Engineer: The target is a tetratricopeptide repeat protein.

Target sequence: MVFERKHAQEPEDAAGYLDRGNRYSRNGVYHKAIEDYGKAIEMEPEFAEAFYHRGCSWYEVGKNEYAIADLTRAIELDPMADSYYGQRAIVYIFQDEPELAQADEEVCQELRIRAQENKLAK

Starting minibinder: MSELEELASEEDQGDAPEGYSVLPQPAGQKKVLVVNKAGEVFPAERNSTDPSTFKPMPLSTREFVFYNILRFLERSGRGSLARRARRR

Predicted starting complex, target first:
């Protein structure tokens, strides 16, 4: 059975849209990435990773307020994911909010240390 | 020479005060980051030449900036520059 790549890759679920959005993002096609992450969120409204990646894409195109809103939502959905805080800290730097950036950086570092300790304790 | 200063490219993203280099940023961002010879990083308006307006960043934030720039370079097709800047 032979598929055209586009046909074979049309997503059927939220994870599929997330994956296609990630491919667009790696190619620098941020508007299509944002669209696919939005579709993932429509299918799974509490898909923290989709909010995170859409926030990263908003940051890449200079839409810092949209980036912060999506990253904040990702943090609300998964407050233990260190990368969400790390990315929001970067966006806060570009928004001239160094105190907010520092606070997010400290949480990011604390979560990374906790994760490392849990792996070693096993 | 700091790891961040190595990422400052010959392709200038704008002017900076003497003793500072402009770091690669996403083209959509209105601000830039600049780095001095000591490796201190400051957000600045593009083409700012007055360092007295720079707000200092915490030391730990410089590591996040470094890896954010590496990801940007990889996504923008400049992965060879990113690989040269990594410690390997």
């Amino acid at each position: 059975m032979v598929f055209e790549r586009k046909h074979a890759q049309e997503p059927e679920d939220a994870a599929g849209y997330l994956d296609r959005g990630n491919r667009y993002s790696r190619n620098g096609v941020y508007h299509k990435a944002i669209e696919d992450y939005g579709k993932a969120i429509e299918m799974e409204p509490e898909f923290a990773e989709a909010f995170y990646h859409r926030g990263c894409s908003w940051y890449e195109v200079g839409k810092n307020e949209y980036a912060i809103a999506d990253l904040t939502r990702a943090i609300e959905l998964d407050p233990m994911a260190d990368s969400y805080y790390g990315q929001r800290a970067i966006v806060y730097i570009f928004q001239d909010e160094p105190e907010l950036a520092q606070a997010d950086e400290e949480v990011c570092q604390e979560l990374r240390i906790r994760a490392q300790e849990n792996k070693l304790a096993k | 020479m700091s790891e961040l200063e190595e990422l400052a490219s010959e392709e200038d993203q704008g002017d900076a005060p003497e003793g500072y280099s402009v770091l690669p940023q996403p083209a959509g961002q209105k601000k830039v980051l600049v780095v001095n010879k000591a490796g201190e990083v400051f957000p600045a308006e593009r083409n700012s030449t007055d360092p007295s307006t720079f707000k200092p960043m915490p030391l730990s934030t410089r590591e996040f900036v470094f890896y954010n720039i590496l990801r940007f370079l990889e996504r923008s097709g400049r992965g060879s520059l990113a690989r040269r800047a990594r410690r390997r």

Analyst: All structures and binding effects here are computed estimates, untested by experiment.

Engineer: In the first round, binder K55 grazes target D96, and binder V65 grazes target I90 and I93. Do K55D and V65L together tend to improve or spoil binding?

Analyst: They are predicted to spoil it badly, leaving no reliable pose. Aspartate may repel target D96, or leucine may crowd the isoleucines; the effects cannot be separated.

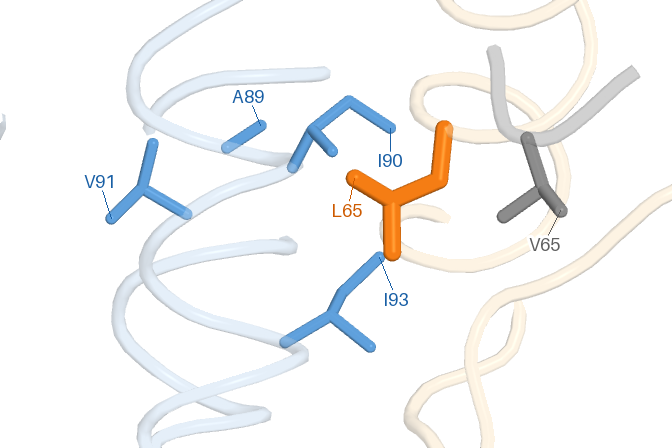
V65L overlaid on the earlier pose near target A89, I90, V91 and I93, with the old side chain gray, the new orange and target residues blue. These views use one predicted model apiece and draw its polar contacts as dashes; the description keeps to bonds found in a majority of the models.

Engineer: Binder T61 rests on target I93 and hydrogen-bonds to target E105. What would you expect from T61K?

Analyst: Expect weaker binding, likely. No convincing pose emerges. Lysine could complement the glutamate's charge, but may be too long to replace threonine's close contacts.

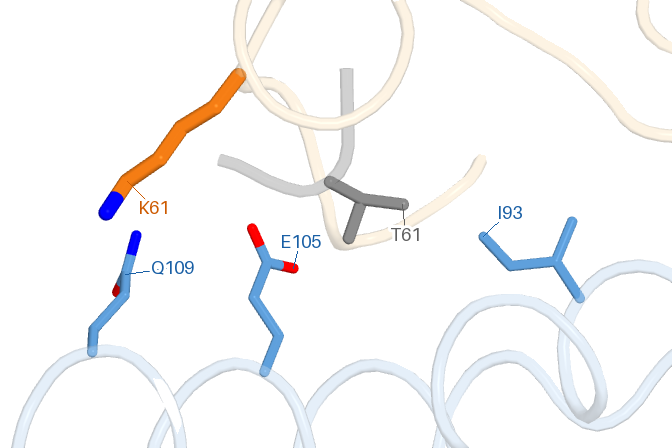
T61K overlaid on the earlier pose near target I93, E105 and Q109.

Engineer: Binder Y67 has no consistent target contact. Is binding worse or better with Y67E?

Analyst: Better, as modeled. Glutamate forms a salt bridge with target R112, which apparently outweighs losing binder T61's backbone hydrogen bond to target E105 and binder F64's contact with target I90. This becomes the running best.

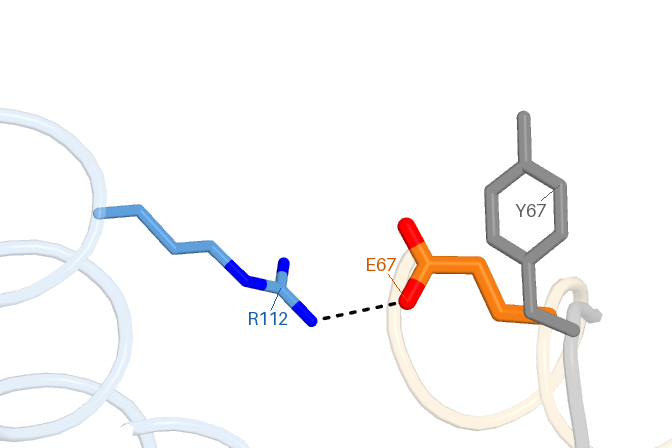
Y67E beside target R112.

Engineer: Binder loop residue Q29 hydrogen-bonds to the target's Y59 backbone and N64, and lies against its Y59 and F94. Is Q29S deleterious?

Analyst: Yes, severely, in the prediction. The binder has no dependable placement, perhaps because serine is too short to span those partners.

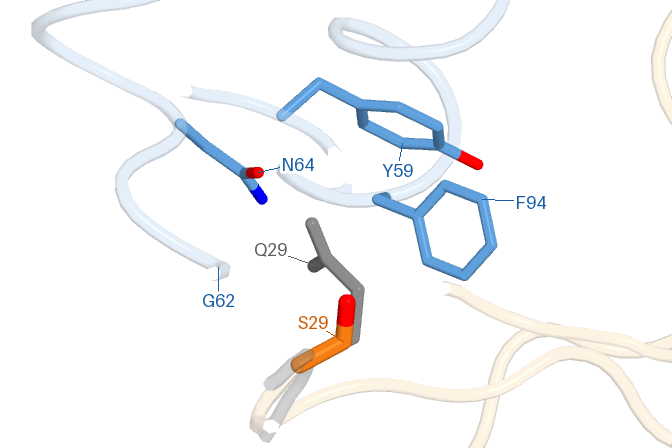
Q29S with target Y59, G62, N64 and F94.

Engineer: Does replacing that same glutamine with something larger, Q29W, improve or spoil binding?

Analyst: It greatly spoils predicted binding, again without a reliable pose. Bulk seems no substitute for glutamine's amide, which can both donate and accept hydrogen bonds.

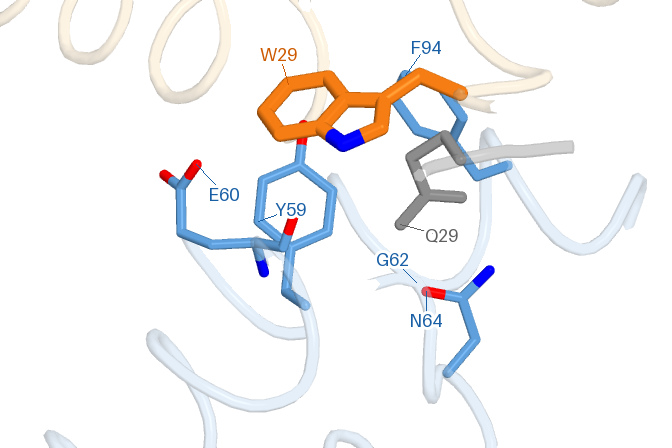
Q29W overlaid on the earlier pose near target Y59, N64 and F94.

Engineer: In the running best, binder strand residue P43 lacks a steady partner. What would you expect from P43L?

Analyst: Expect stronger binding, probably. Leucine reaches target F94 and D96, plausibly covering more surface. Binder K55 and P58 gain contacts, while binder K31, M57 and S60 lose some. P43L is kept.

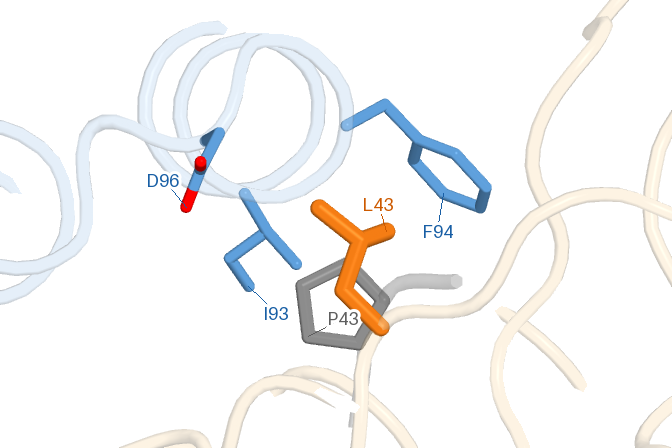
P43L with target I93, F94 and D96.

Engineer: In the running best, binder Q29 still bonds to target Y59 and N64, and binder strand residue L33 sits against target I93 and F94. Is binding worse or better with Q29L plus L33Q?

Analyst: Far worse, by prediction, with no trustworthy pose. Leucine cannot make the amide's hydrogen bonds, and glutamine puts a polar group on a hydrophobic patch. Either could be responsible.

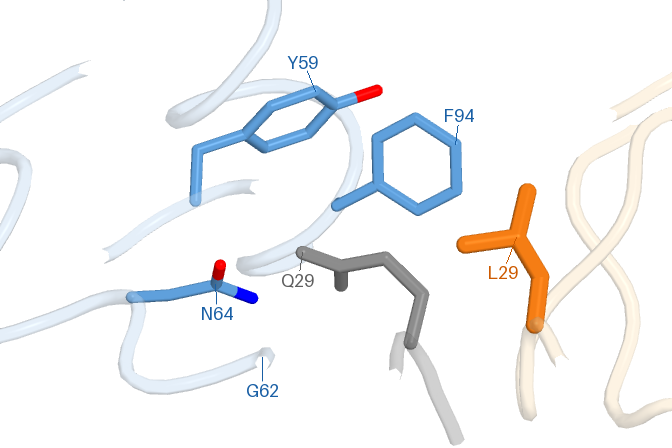
Q29L overlaid on the earlier pose near target Y59, N64 and F94.

Engineer: In the binder's loops, G28 skims target E60, V61 and G62, while M57 skims target I93 and D96. Is G28R with M57I deleterious?

Analyst: No, it is predicted to be advantageous, and both carry forward. Arginine lies against target V61, while isoleucine only brushes target I93. Binder L43 loses its contact with target F94. The arginine's added packing may help, but neither substitution is tested alone.

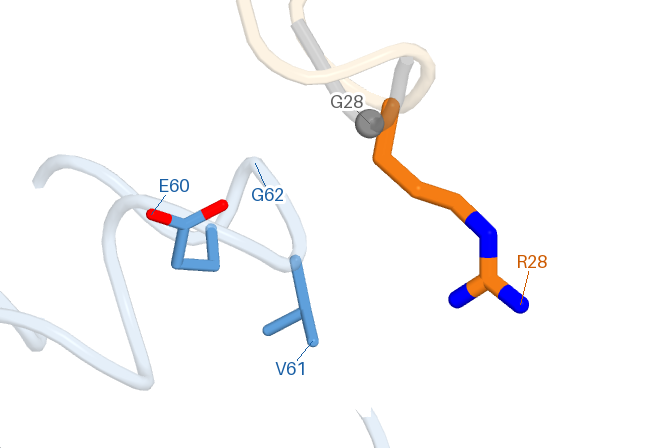
G28R with target E60, V61 and G62.

Engineer: Binder Q29 bonds to target Y59 and N64, and binder R75 forms a salt bridge with target E60. Do Q29K and R75Q improve or spoil binding?

Analyst: They spoil it greatly in the model. Lysine keeps the contacts with target Y59 but loses target N64 and F94, and the salt bridge disappears. Given the earlier rounds, losing binder Q29 is the likelier cause.

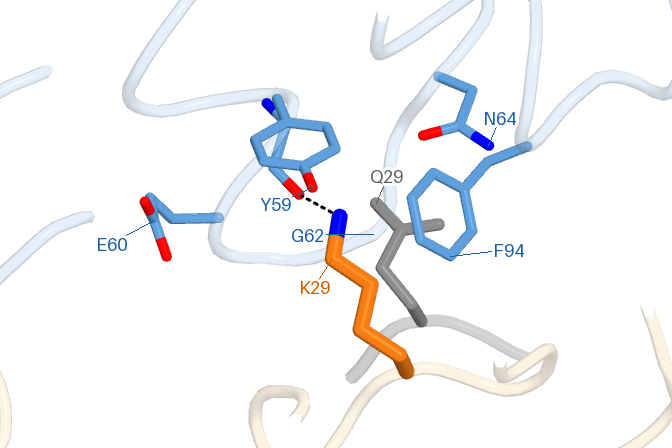
Q29K with target Y59, N64 and F94.

Engineer: Binder helix residue F64 presses against target G86, E105, C108 and Q109. What would you expect from F64L?

Analyst: Expect stronger binding. Leucine keeps target G86 and E105, binder I57 gains target I93, and binder P58 gains target P98 and Q102, although binder T61 loses its hydrogen bond. A smaller side chain may let the neighboring loop settle closer. This becomes the running best.

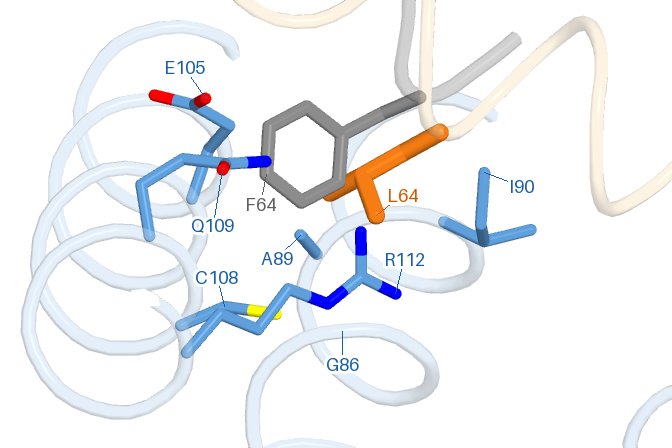
F64L with target G86, E105, C108 and Q109.

Engineer: Binder F72 only grazes target E60. Is binding worse or better with F72L?

Analyst: Neither; predicted binding is about unchanged. Leucine grazes the same residue, suggesting a peripheral position. The running best stands.

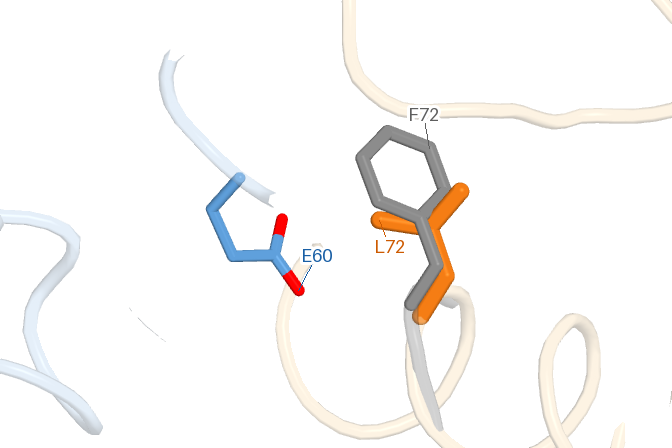
F72L beside target E60.

Engineer: Binder L33 contacts target F94, and binder T61 contacts target I93 and E105. Is L33W with T61S deleterious?

Analyst: Yes, strongly so in the prediction. Tryptophan reaches target I90, I93 and F94, and serine hydrogen-bonds to target E105, but binder L43, I57 and P58 lose contacts. The large ring may displace its neighbors, or threonine's packing may be missed.

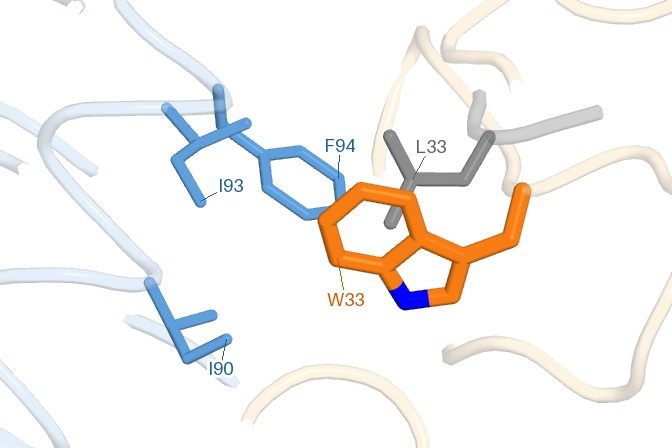
L33W with target I90, I93 and F94.

Engineer: Binder K31 brushes target F94 and D96, while binder N68 hydrogen-bonds to target Y59 and touches target I90. Do K31H and N68I improve or spoil binding?

Analyst: They are expected to spoil it badly. Histidine scarcely meets target F94. Isoleucine contacts target I90, I93 and F94 but gives up the hydrogen bond, and binder I57 and T61 lose their packing against target I93. Those losses may outweigh the gains, though K31H could contribute.

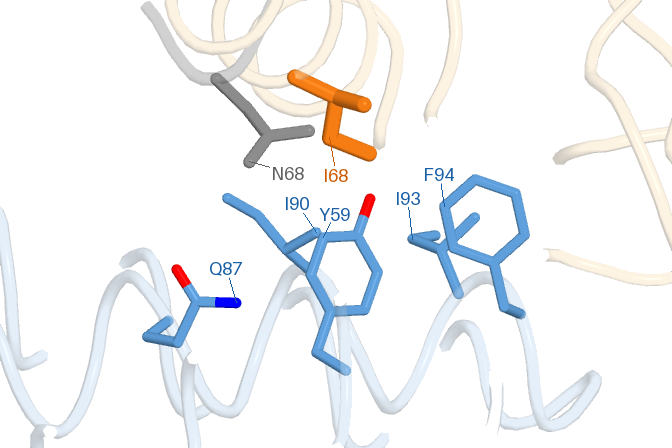
N68I with target Y59, I90, I93 and F94.

Engineer: Binder S60 lightly touches target Q102 and E105, and binder R75 pairs with target E60. What would you expect from S60A with R75Q?

Analyst: Expect roughly unchanged binding. Alanine skims target E105, while glutamine hydrogen-bonds to the target's Y30 and S25 backbone, possibly offsetting the lost salt bridge. Neither is kept.

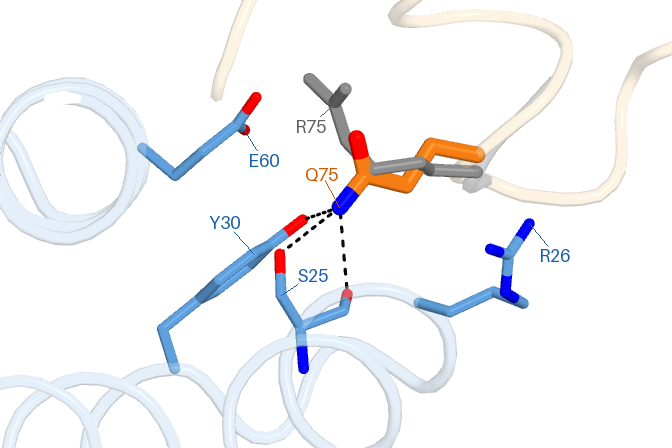
R75Q with target S25, R26, Y30 and E60.

Engineer: Binder I57 lies against target I93, and binder R71 grazes target Q87. Is binding worse or better with I57W and R71Q?

Analyst: Far worse, by prediction. Tryptophan contacts target I93 and P98, and glutamine finds no steady partner. Binder E67 loses its salt bridge, and binder P58 and T61 lose packing. The ring may wedge the helix away, though R71Q's share is unknown.

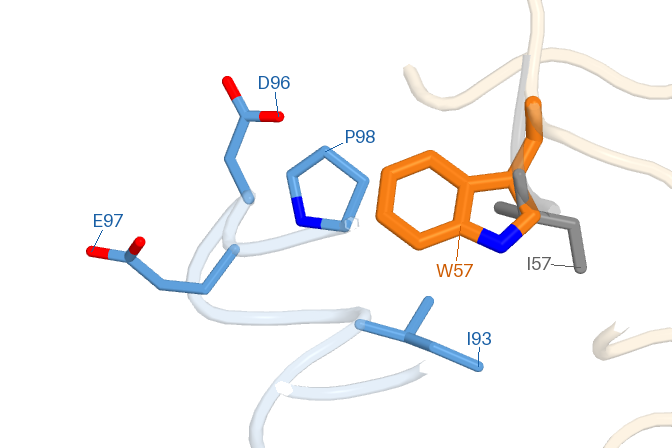
I57W with target I93, D96, E97 and P98.

Engineer: In the running best, binder R75 still forms its salt bridge with target E60. Is R75M deleterious?

Analyst: No, it is predicted to be about neutral, so arginine stays. Methionine rests against target Y30. The salt bridge seems replaceable, at least when another contact forms.

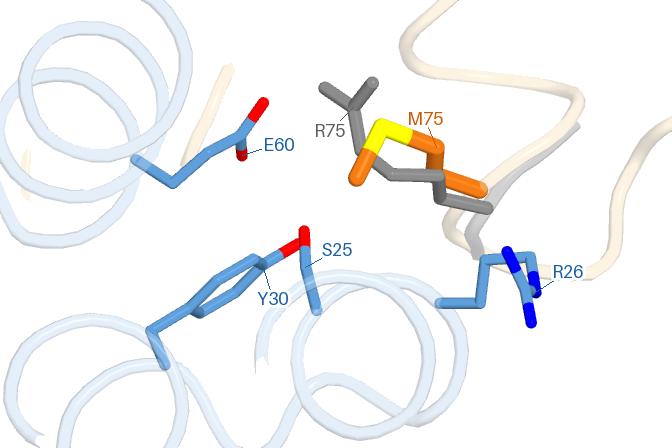
R75M with target S25, R26, Y30 and E60.

Engineer: Binder strand residue V32 hardly reaches target F94. Does V32G improve or spoil binding?

Analyst: It seems to do neither in the model and is not kept. Glycine remains marginal, and binder K31 gains a salt bridge with target D96. Valine probably contributes little directly.

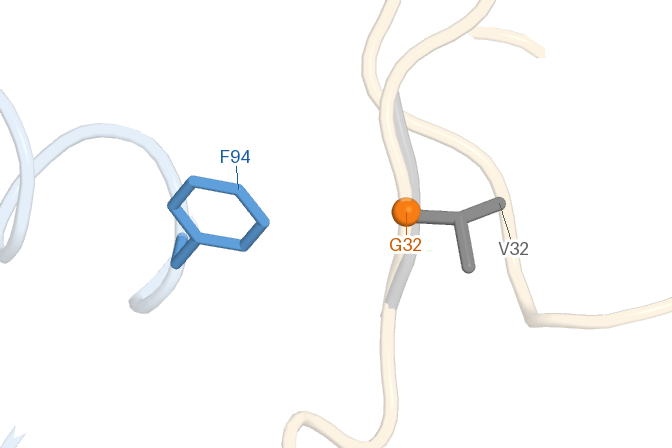
V32G beside target F94.

Engineer: Binder loop residue Q25 leans on target F94. What would you expect from Q25M?

Analyst: Expect about the same binding. Methionine keeps that contact, suggesting that packing matters more here than the amide. Glutamine stays.

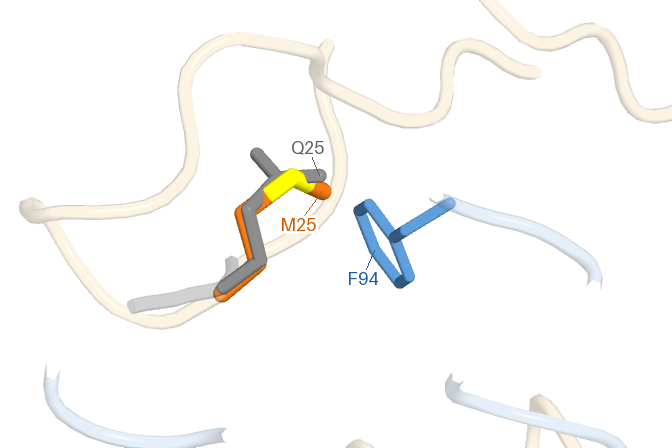
Q25M beside target F94.

Engineer: Which design is best overall?

Analyst: The one carrying G28R, P43L, M57I, F64L and Y67E. It has a confidently modeled interface and is predicted to bind far better than the start.

Its sequence: MSELEELASEEDQGDAPEGYSVLPQPARQKKVLVVNKAGEVFLAERNSTDPSTFKPIPLSTRELVFENILRFLERSGRGSLARRARRR

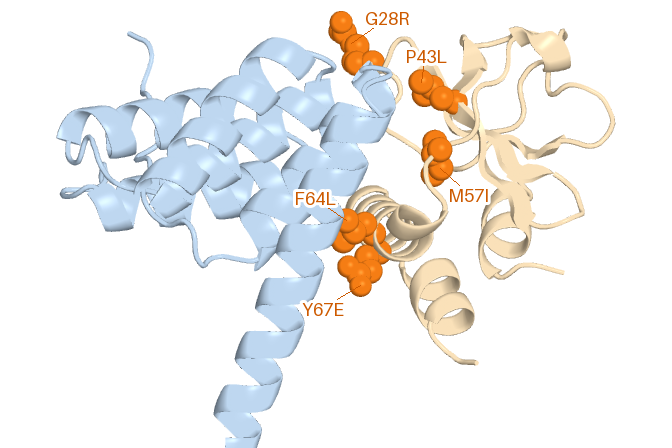
The final complex, with the target pale blue, the binder pale orange and side chains that differ from the start as orange spheres.

Engineer: What does this target want from a binder?

Analyst: The predictions favor glutamine at binder position 29, bonding to target Y59 and N64. They favor medium-sized hydrophobic side chains at binder positions 33, 43 and 57, around target I93 and F94. Along the binder's helix, they favor compact T61, leucine over phenylalanine at 64, glutamate at 67 facing target R112, and probably a hydrogen-bonding N68. Binder R28 adds packing, though its benefit is seen only alongside M57I, and binder positions 25, 32, 60, 72 and 75 appear tolerant.

The predictions argue against replacing binder Q29 or putting lysine at 61. Paired substitutions also suggest avoiding tryptophan at 33 or 57, where local gains come with losses elsewhere.